# Redesigning a minibinder against the FCP1 homology domain: edits at the L66 pocket, the F38 patch and the D17/D32 edge

The target is the FCP1 homology domain-containing protein from *Asparagus officinalis*, possibly one domain of it.

Target sequence: MTLFLDLDETLVHSKTDPAPINYDFVVFPRIDGQIVPFYVLKRPGVDQFLKMAATKFEIVVFTAGLEEYASRVLDLLDPKGEVIAHRLYRDSCRQIGGKYVKDLSDLGRDLGRVAIVDDNPMSFSLQPENAVRVKPFVSDPEDEELKRVMEFLDVAVKFEDVRDAVKFFVGGVVGEPVG

Starting binder sequence, the first reference: SIFRDLSRSQRRRAFRLLRRYERGEADESEIIDFFSYLMRLVFDFSEDSFDAREFFSTDSGRRFFESQLSALRRLRR

Backbone model:
Amino acid sequence: MTLFLDLDETLVHSKTDPAPINYDFVVFPRIDGQIVPFYVLKRPGVDQFLKMAATKFEIVVFTAGLEEYASRVLDLLDPKGEVIAHRLYRDSCRQIGGKYVKDLSDLGRDLGRVAIVDDNPMSFSLQPENAVRVKPFVSDPEDEELKRVMEFLDVAVKFEDVRDAVKFFVGGVVGEPVG
Amino acid sequence: SIFRDLSRSQRRRAFRLLRRYERGEADESEIIDFFSYLMRLVFDFSEDSFDAREFFSTDSGRRFFESQLSALRRLRR
Repeated sequence: MTLFLDLDETLVHSKTDPAPINYDFVVFPRIDGQIVPFYVLKRPGVDQFLKMAATKFEIVVFTAGLEEYASRVLDLLDPKGEVIAHRLYRDSCRQIGGKYVKDLSDLGRDLGRVAIVDDNPMSFSLQPENAVRVKPFVSDPEDEELKRVMEFLDVAVKFEDVRDAVKFFVGGVVGEPVG
Repeated sequence: SIFRDLSRSQRRRAFRLLRRYERGEADESEIIDFFSYLMRLVFDFSEDSFDAREFFSTDSGRRFFESQLSALRRLRR
């Protein structure tokens, strides 16, 4: 099974200069010849979540962000390169109506064997049945969304088709997602 | 760069705004608003990640602004 993970507002939240009061690390991407500092705050539980999820799923980060920025953040989240199997950036997104959409259909994986976790419904609009939406992370130190996602993953491995696991987890059988 | 993925209409808007700015018919705040919009798209940022007035007042923000303005001028060709 493959788990696609959004980066910004899902695993981390980043701010530009001036430096915020609270952050875990800073990255210095070069963008059009200029160093632009980004101050990165990790979502509570992200390190343990990535470690545990990788024991059950192939982890692929899929972001609409620029590679120059996102690659540096991911290098610090996975410094040994042992957790994240693949990294997909903005050039892997499909542009529809001026929005970046994460199309899962041409990534070499069966749609019955993939899930995506993202805070932005537009990102997964082409395969909403494969998506577990999370609330956007900004700074809440009591955020527990990744714990909820880990509960989904523990259930999902028992299903033949992951889309049935998503329906079971999100909708509670016949319910609509709140949203 | 933040300009490579512009739609045709966004590209026309960018060049019209640049021309107005060069003629003194638009001020820097209009350029900052446009660059802020593009940065949010490029980095997939929420409004909480980026305060344009604060960012473009910093040394890194000013250097970035000038580099993007130069990049936009080069694309006009």

All structures and outcomes below are computed predictions of interface quality; no experiment stands behind them.

## L41I

The first round changed one residue in the binder's helix 2. L41 had only slight contact with the target's R90 and Y100, and L41I kept the side chain greasy and the same size while moving its branch point.

Predicted affinity was essentially unchanged, so the starting design remained the reference. In the model, I41 rested against Y100 and its backbone hydrogen-bonded to R90. Swapping one aliphatic side chain for another of equal size is a mild change, which probably explains the small effect.

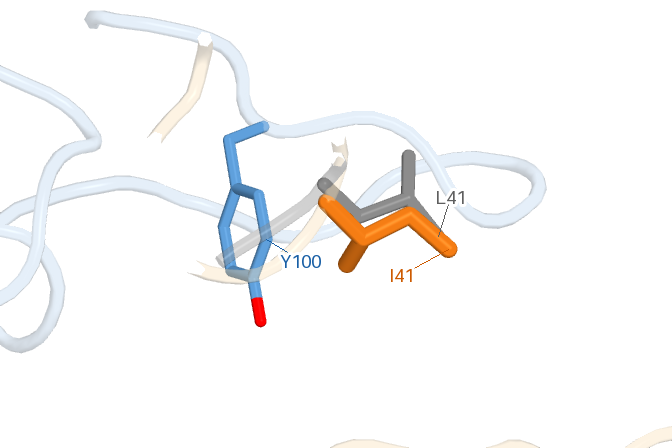
L41I beside the target's Y100, with the old side chain in gray, the new one in orange and the target residue in blue. Each close-up shows one of several predicted models, with close polar atoms joined by dashes; a bond that most other predictions lack is treated as absent in the text.

## V42D and F45I

Two replacements came together. V42, in helix 2, lay against the target's L66; F45, in the loop that follows, covered F38 and Y69. V42D put a charge where there had been a greasy side chain, and F45I exchanged an aromatic ring for a branched aliphatic.

The pair came out far behind in the prediction, and the reference stood. The model no longer settled on a dependable way of docking, so there are no new contacts to read. A likely contributor is the aspartate, since a charged group is poorly suited to L66, but the two changes were not separated.

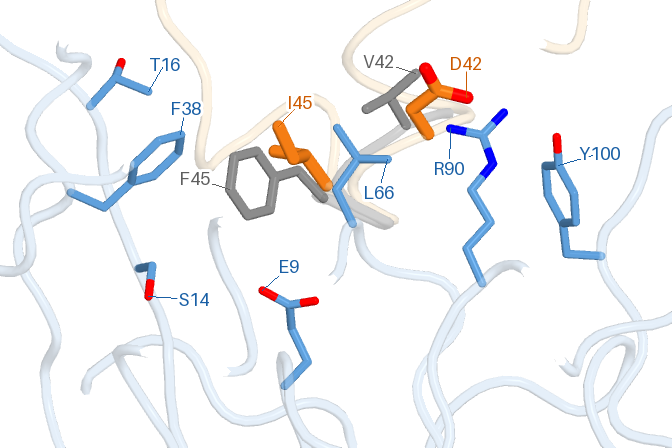
V42D and F45I laid onto the earlier design's pose, near the target's L66, F38 and R90.

## F43P, S60E and F64Y

F43, in the loop after helix 2, touched the target's I31, F38, L66 and Y69. In helix 4, S60 hydrogen-bonded to D17, and F64 sat against I31 and V36. This round replaced the first with proline, the second with glutamate and the third with tyrosine.

The triple variant was predicted to bind far more weakly and was set aside. Its placement on the target became unreliable. F43P removed an aromatic ring from a greasy patch and S60E brought a negative charge towards D17, so either could plausibly have hurt; the round cannot say which did.

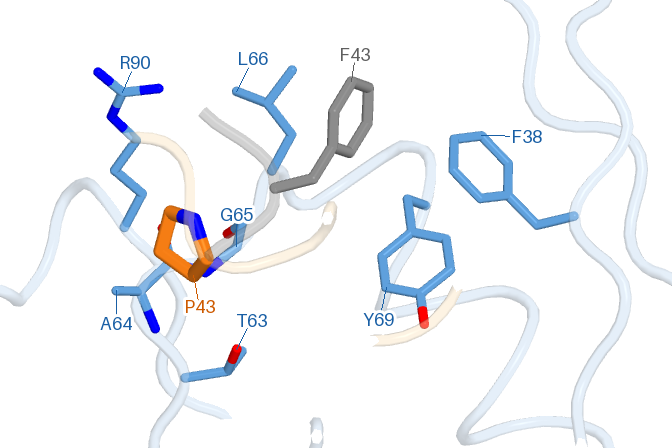
F43P laid onto the earlier design's pose, near the target's F38, L66 and Y69.

## S1T, R63K and Q68H

These replacements were conservative. S1, at the start of the chain, had little contact with the target's D32, and R63, in helix 4, had little with Q34. Q68, also in helix 4, hydrogen-bonded to D32. S1T added a methyl group, R63K kept the positive charge, and Q68H exchanged an amide for an imidazole.

The variant was predicted to destabilize the complex, and the reference was kept. H68 still hydrogen-bonded to D32, and T1 and K63 touched as little as their predecessors. The one recorded loss was elsewhere, where the unedited V42 no longer lay against L66. The contacts do not show how the edits would have caused that.

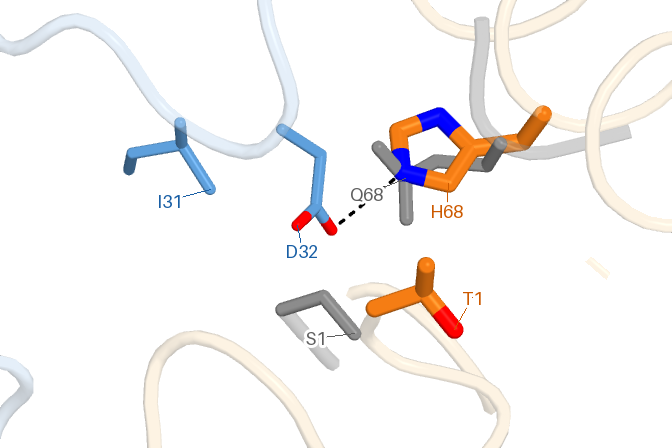
S1T and Q68H near the target's D32 and I31.

## S46F, E54Q and F55E

S46, in a loop, only brushed the target's E9 and H13. In helix 3, E54 rested against P18, and F55 covered T16, D17 and V36. S46F added a large ring, E54Q removed a charge, and F55E traded a ring for a charge.

Predicted affinity fell sharply, and nothing was carried forward. The binder lost its well-defined placement. F55E is a reasonable suspect, because it gives up greasy surface and sets a negative charge near D17, though its companions may have contributed.

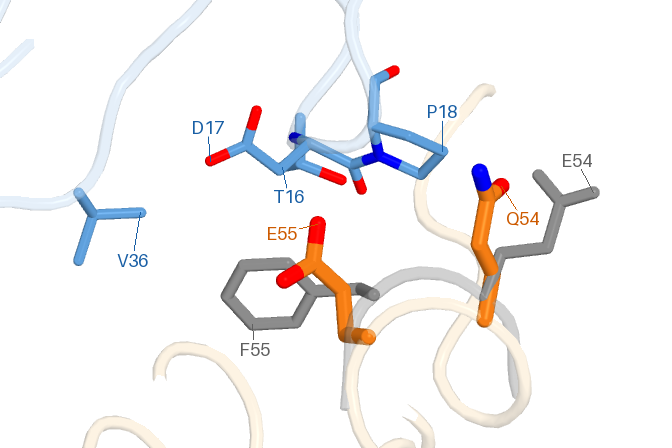
E54Q and F55E laid onto the earlier design's pose, near the target's T16, D17, P18 and V36.

## F50Y, F64M and S67D

F50, in a loop, sat against the target's T16. F64 met I31 and V36, and S67, a turn further along helix 4, lay against Q34. The replacements added a hydroxyl at 50, exchanged a ring for a flexible thioether chain at 64, and introduced an acid at 67.

This combination came out far behind, leaving the reference unchanged. No trustworthy arrangement at the interface survived. S67D may have been costly, since it adds negative charge close to the target's D32, but the three effects cannot be untangled.

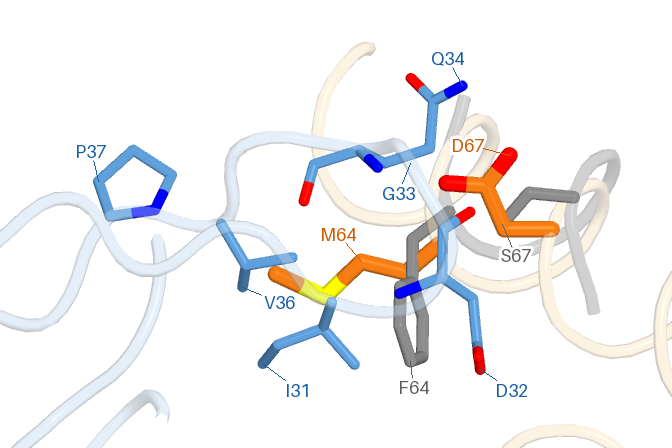
F64M and S67D laid onto the earlier design's pose, near the target's I31, D32, Q34 and V36.

## D44L

This round tested one position alone. D44, in the loop after helix 2, lay against the target's A64 and also sat close to D6, a residue of the same charge. D44L removed that charge and offered a greasy side chain instead.

The replacement was predicted to bind far more weakly, and D44 stayed. The model could not place the variant with confidence. Relieving a like-charge pairing might have been expected to help, so the listed contacts do not explain the result.

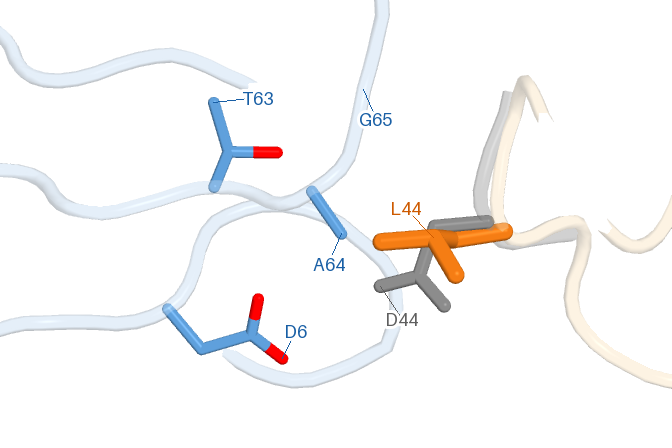
D44L laid onto the earlier design's pose, near the target's D6 and A64.

## D44R and F50Y

Position 44 was changed again, this time to a positively charged residue that could in principle attract D6. Alongside it, F50Y added a hydroxyl to the ring against T16.

Again the variant was predicted to destabilize the complex severely, and the reference held. No reliable contacts emerged for R44 or Y50. An opposite charge near D6 was evidently not enough to rescue the pair, and the contacts offer no clear reason.

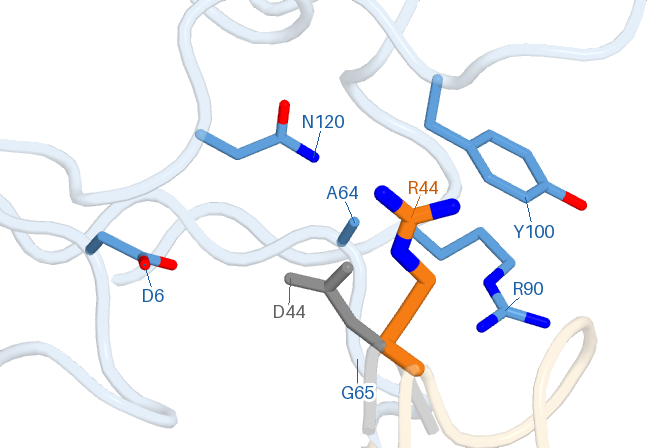
D44R near the target's D6, A64 and R90.

## F43P and E54R

F43P returned with a different partner. F43 still touched the target's I31, F38, L66 and Y69, while E54 rested against P18. E54R reversed the charge at that second site.

The prediction put this pair far behind, and neither change was kept. The docked arrangement was lost once more. Losing the ring at F43 is a plausible common factor with the earlier proline variant, but E54R was present here too.

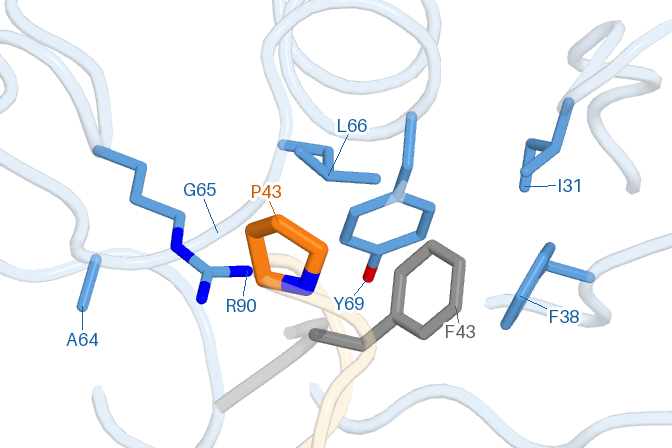
F43P laid onto the earlier design's pose, near the target's I31, F38, L66 and Y69.

## V42T and E54V

V42 lay against the target's L66, and E54 against P18. V42T kept a similar shape but added a hydroxyl; E54V replaced a charged side chain with a small greasy one.

This pair came out ahead in the prediction and became the new reference. T42 still lay against L66, and its backbone now hydrogen-bonded to both L66 and R90. V54 kept the contact with P18, while the unedited F45 gained one with S14. The added backbone bonds may have helped, though the gain belongs to the pair.

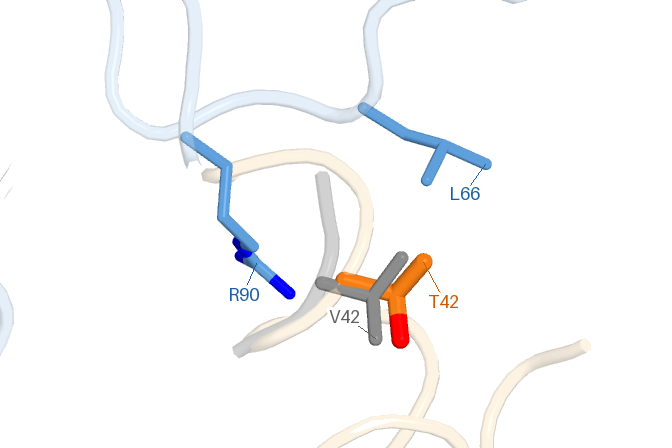
V42T near the target's L66 and R90.

## D5K and F43L

D5, in a loop near the start of the chain, formed a salt bridge with the target's R90 and a hydrogen bond to Y100. F43 kept its place among I31, F38, L66 and Y69. D5K reversed a charge, and F43L kept the greasy character but lost the ring.

Predicted affinity dropped steeply, so the reference was retained. The variant had no dependable pose. Lysine facing R90 would replace attraction with repulsion, a likely part of the problem, but F43L cannot be cleared.

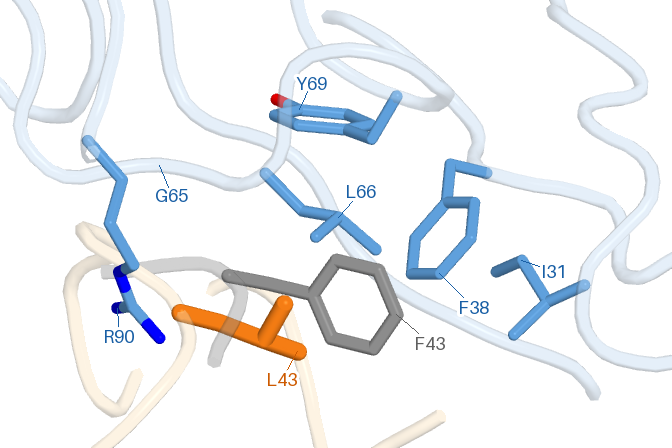
F43L laid onto the earlier design's pose, near the target's I31, F38, L66 and Y69.

## S49T, V54E and Q68L

S49, in a loop, hydrogen-bonded to the backbones of the target's S14 and T16. V54 rested against P18, and Q68 hydrogen-bonded to D32. S49T added a methyl group, V54E restored the original glutamate, and Q68L removed a polar group.

The trio was predicted to bind more tightly and was carried forward. T49 gave up the old hydrogen bonds but lay against E9, H13 and V138; E54 kept P18. L68 made no steady contact, yet S67 now bonded to the backbone of D32. D5 exchanged its bonds with R90 and Y100 for a backbone bond to Q95. Threonine's extra methyl may favor the new packing, but the improvement is shared.

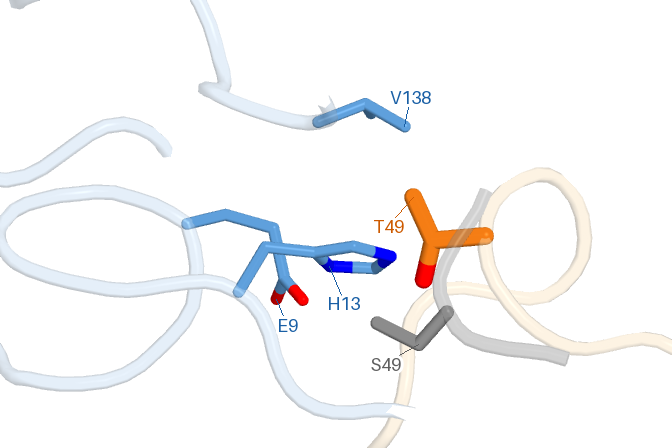
S49T near the target's E9, H13 and V138, with the old binder laid onto the new pose.

## M39F, L41Q and F55V

In helix 2, M39 had slight contact with the target's T16 and L41 with R90. F55, in helix 3, covered T16 and D17. The replacements put a ring at 39, a polar amide at 41 and a smaller aliphatic at 55.

The prediction barely moved, and the reference stayed in place. F39 gained contact with F38, whereas V55 kept T16 but lost D17, as its smaller size would suggest. S67 also lost its hydrogen bonds to D32. Gains and losses may simply have offset one another.

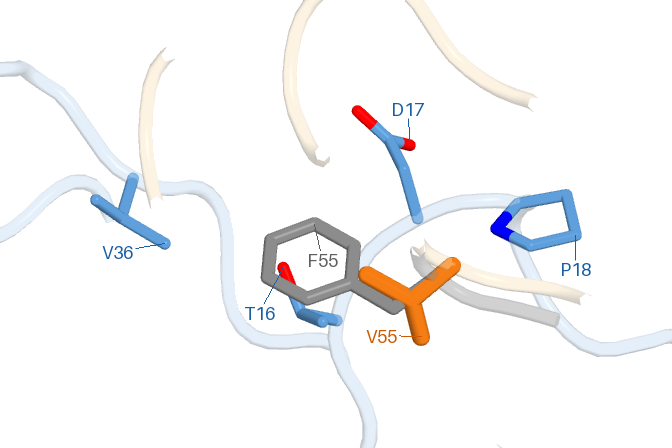
F55V near the target's T16, D17, P18 and V36.

## T42L

Here position 42 changed alone. T42's recorded bond was from its backbone to the target's R90. T42L replaced a small, partly polar side chain with a larger, fully greasy one.

The variant was predicted to stabilize the complex and became the reference. L42 lay against L66, with backbone hydrogen bonds to L66 and R90. Elsewhere, I2 came to rest against I31 and D32. Leucine's larger nonpolar surface probably suits L66 better.

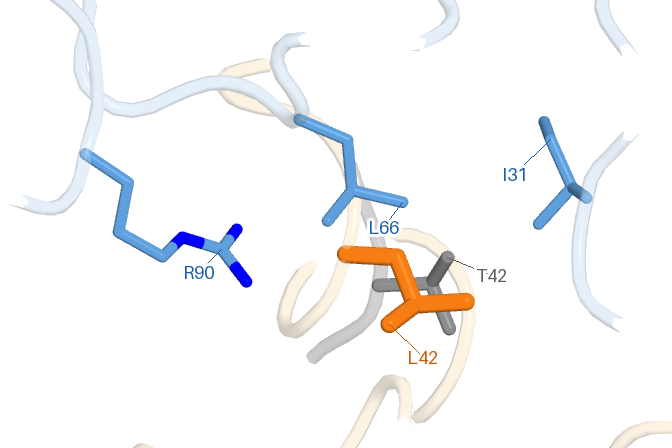
T42L near the target's L66, R90 and I31.

## L6S, L42F and F64V

L6, in a loop, had little contact with the target's Q95. L42 lay against L66, and F64 against I31 and V36. L6S introduced a small polar side chain, L42F a bulky ring, and F64V a much smaller aliphatic.

The combination fell far behind in the prediction and was rejected. Its docking was no longer well defined. F64V would leave less surface to cover I31 and V36, a possible cause, but not one this round isolates.

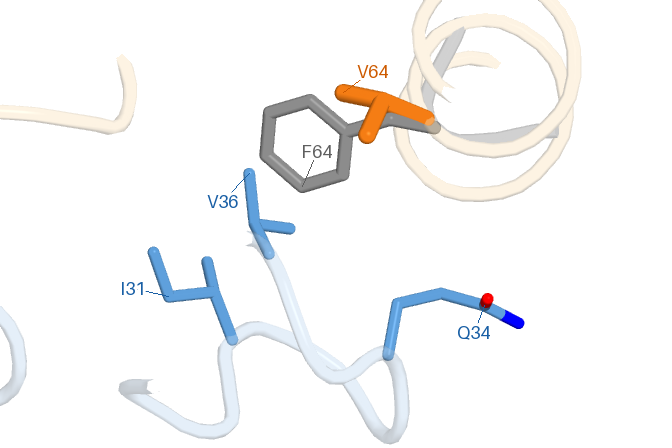
F64V laid onto the earlier design's pose, near the target's I31, Q34 and V36.

## The final design

The best design is therefore the one that emerged from T42L. It differs from the start by V42L, S49T and Q68L, and is predicted to bind far more tightly.

Final binder sequence: SIFRDLSRSQRRRAFRLLRRYERGEADESEIIDFFSYLMRLLFDFSEDTFDAREFFSTDSGRRFFESLLSALRRLRR

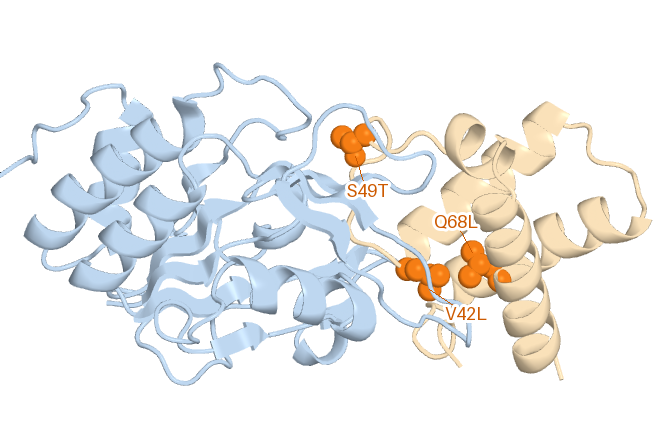
The whole final complex, with the target in pale blue, the binder in pale orange and the side chains that differ from the start as orange spheres.

## What this target wants from a binder

The predictions favor a greasy core. F43 sits among the target's I31, F38, L66 and Y69, F45 covers F38 and Y69, and F64 meets I31 and V36. Every variant that changed one of these rings failed badly, always with other edits present, so keeping them is prudent rather than proven. Position 42 faces L66 and favors leucine, the clearest gain because T42L was tested alone. Aspartate and phenylalanine there appeared only in failed combinations.

Around that core, polar residues deserve care. D44 should stay: leucine failed alone, and arginine failed alongside F50Y, although the contacts do not say why. Near D17 and D32, the favored design uses S60 and S67 to hydrogen-bond and R74 to form a salt bridge with D32. Added acids at 60 and 67 are best avoided, though neither was tested alone. Threonine at 49, lying against E9 and V138, belonged to a successful set.

Some positions look more forgiving. L41I changed little, and F55V was tolerated in company, while F55E was part of a failure. At 54, both valine and glutamate appeared in improved designs and touched P18. Position 68 can be leucine without steady contact, so its hydrogen bond to D32 seems dispensable in that setting.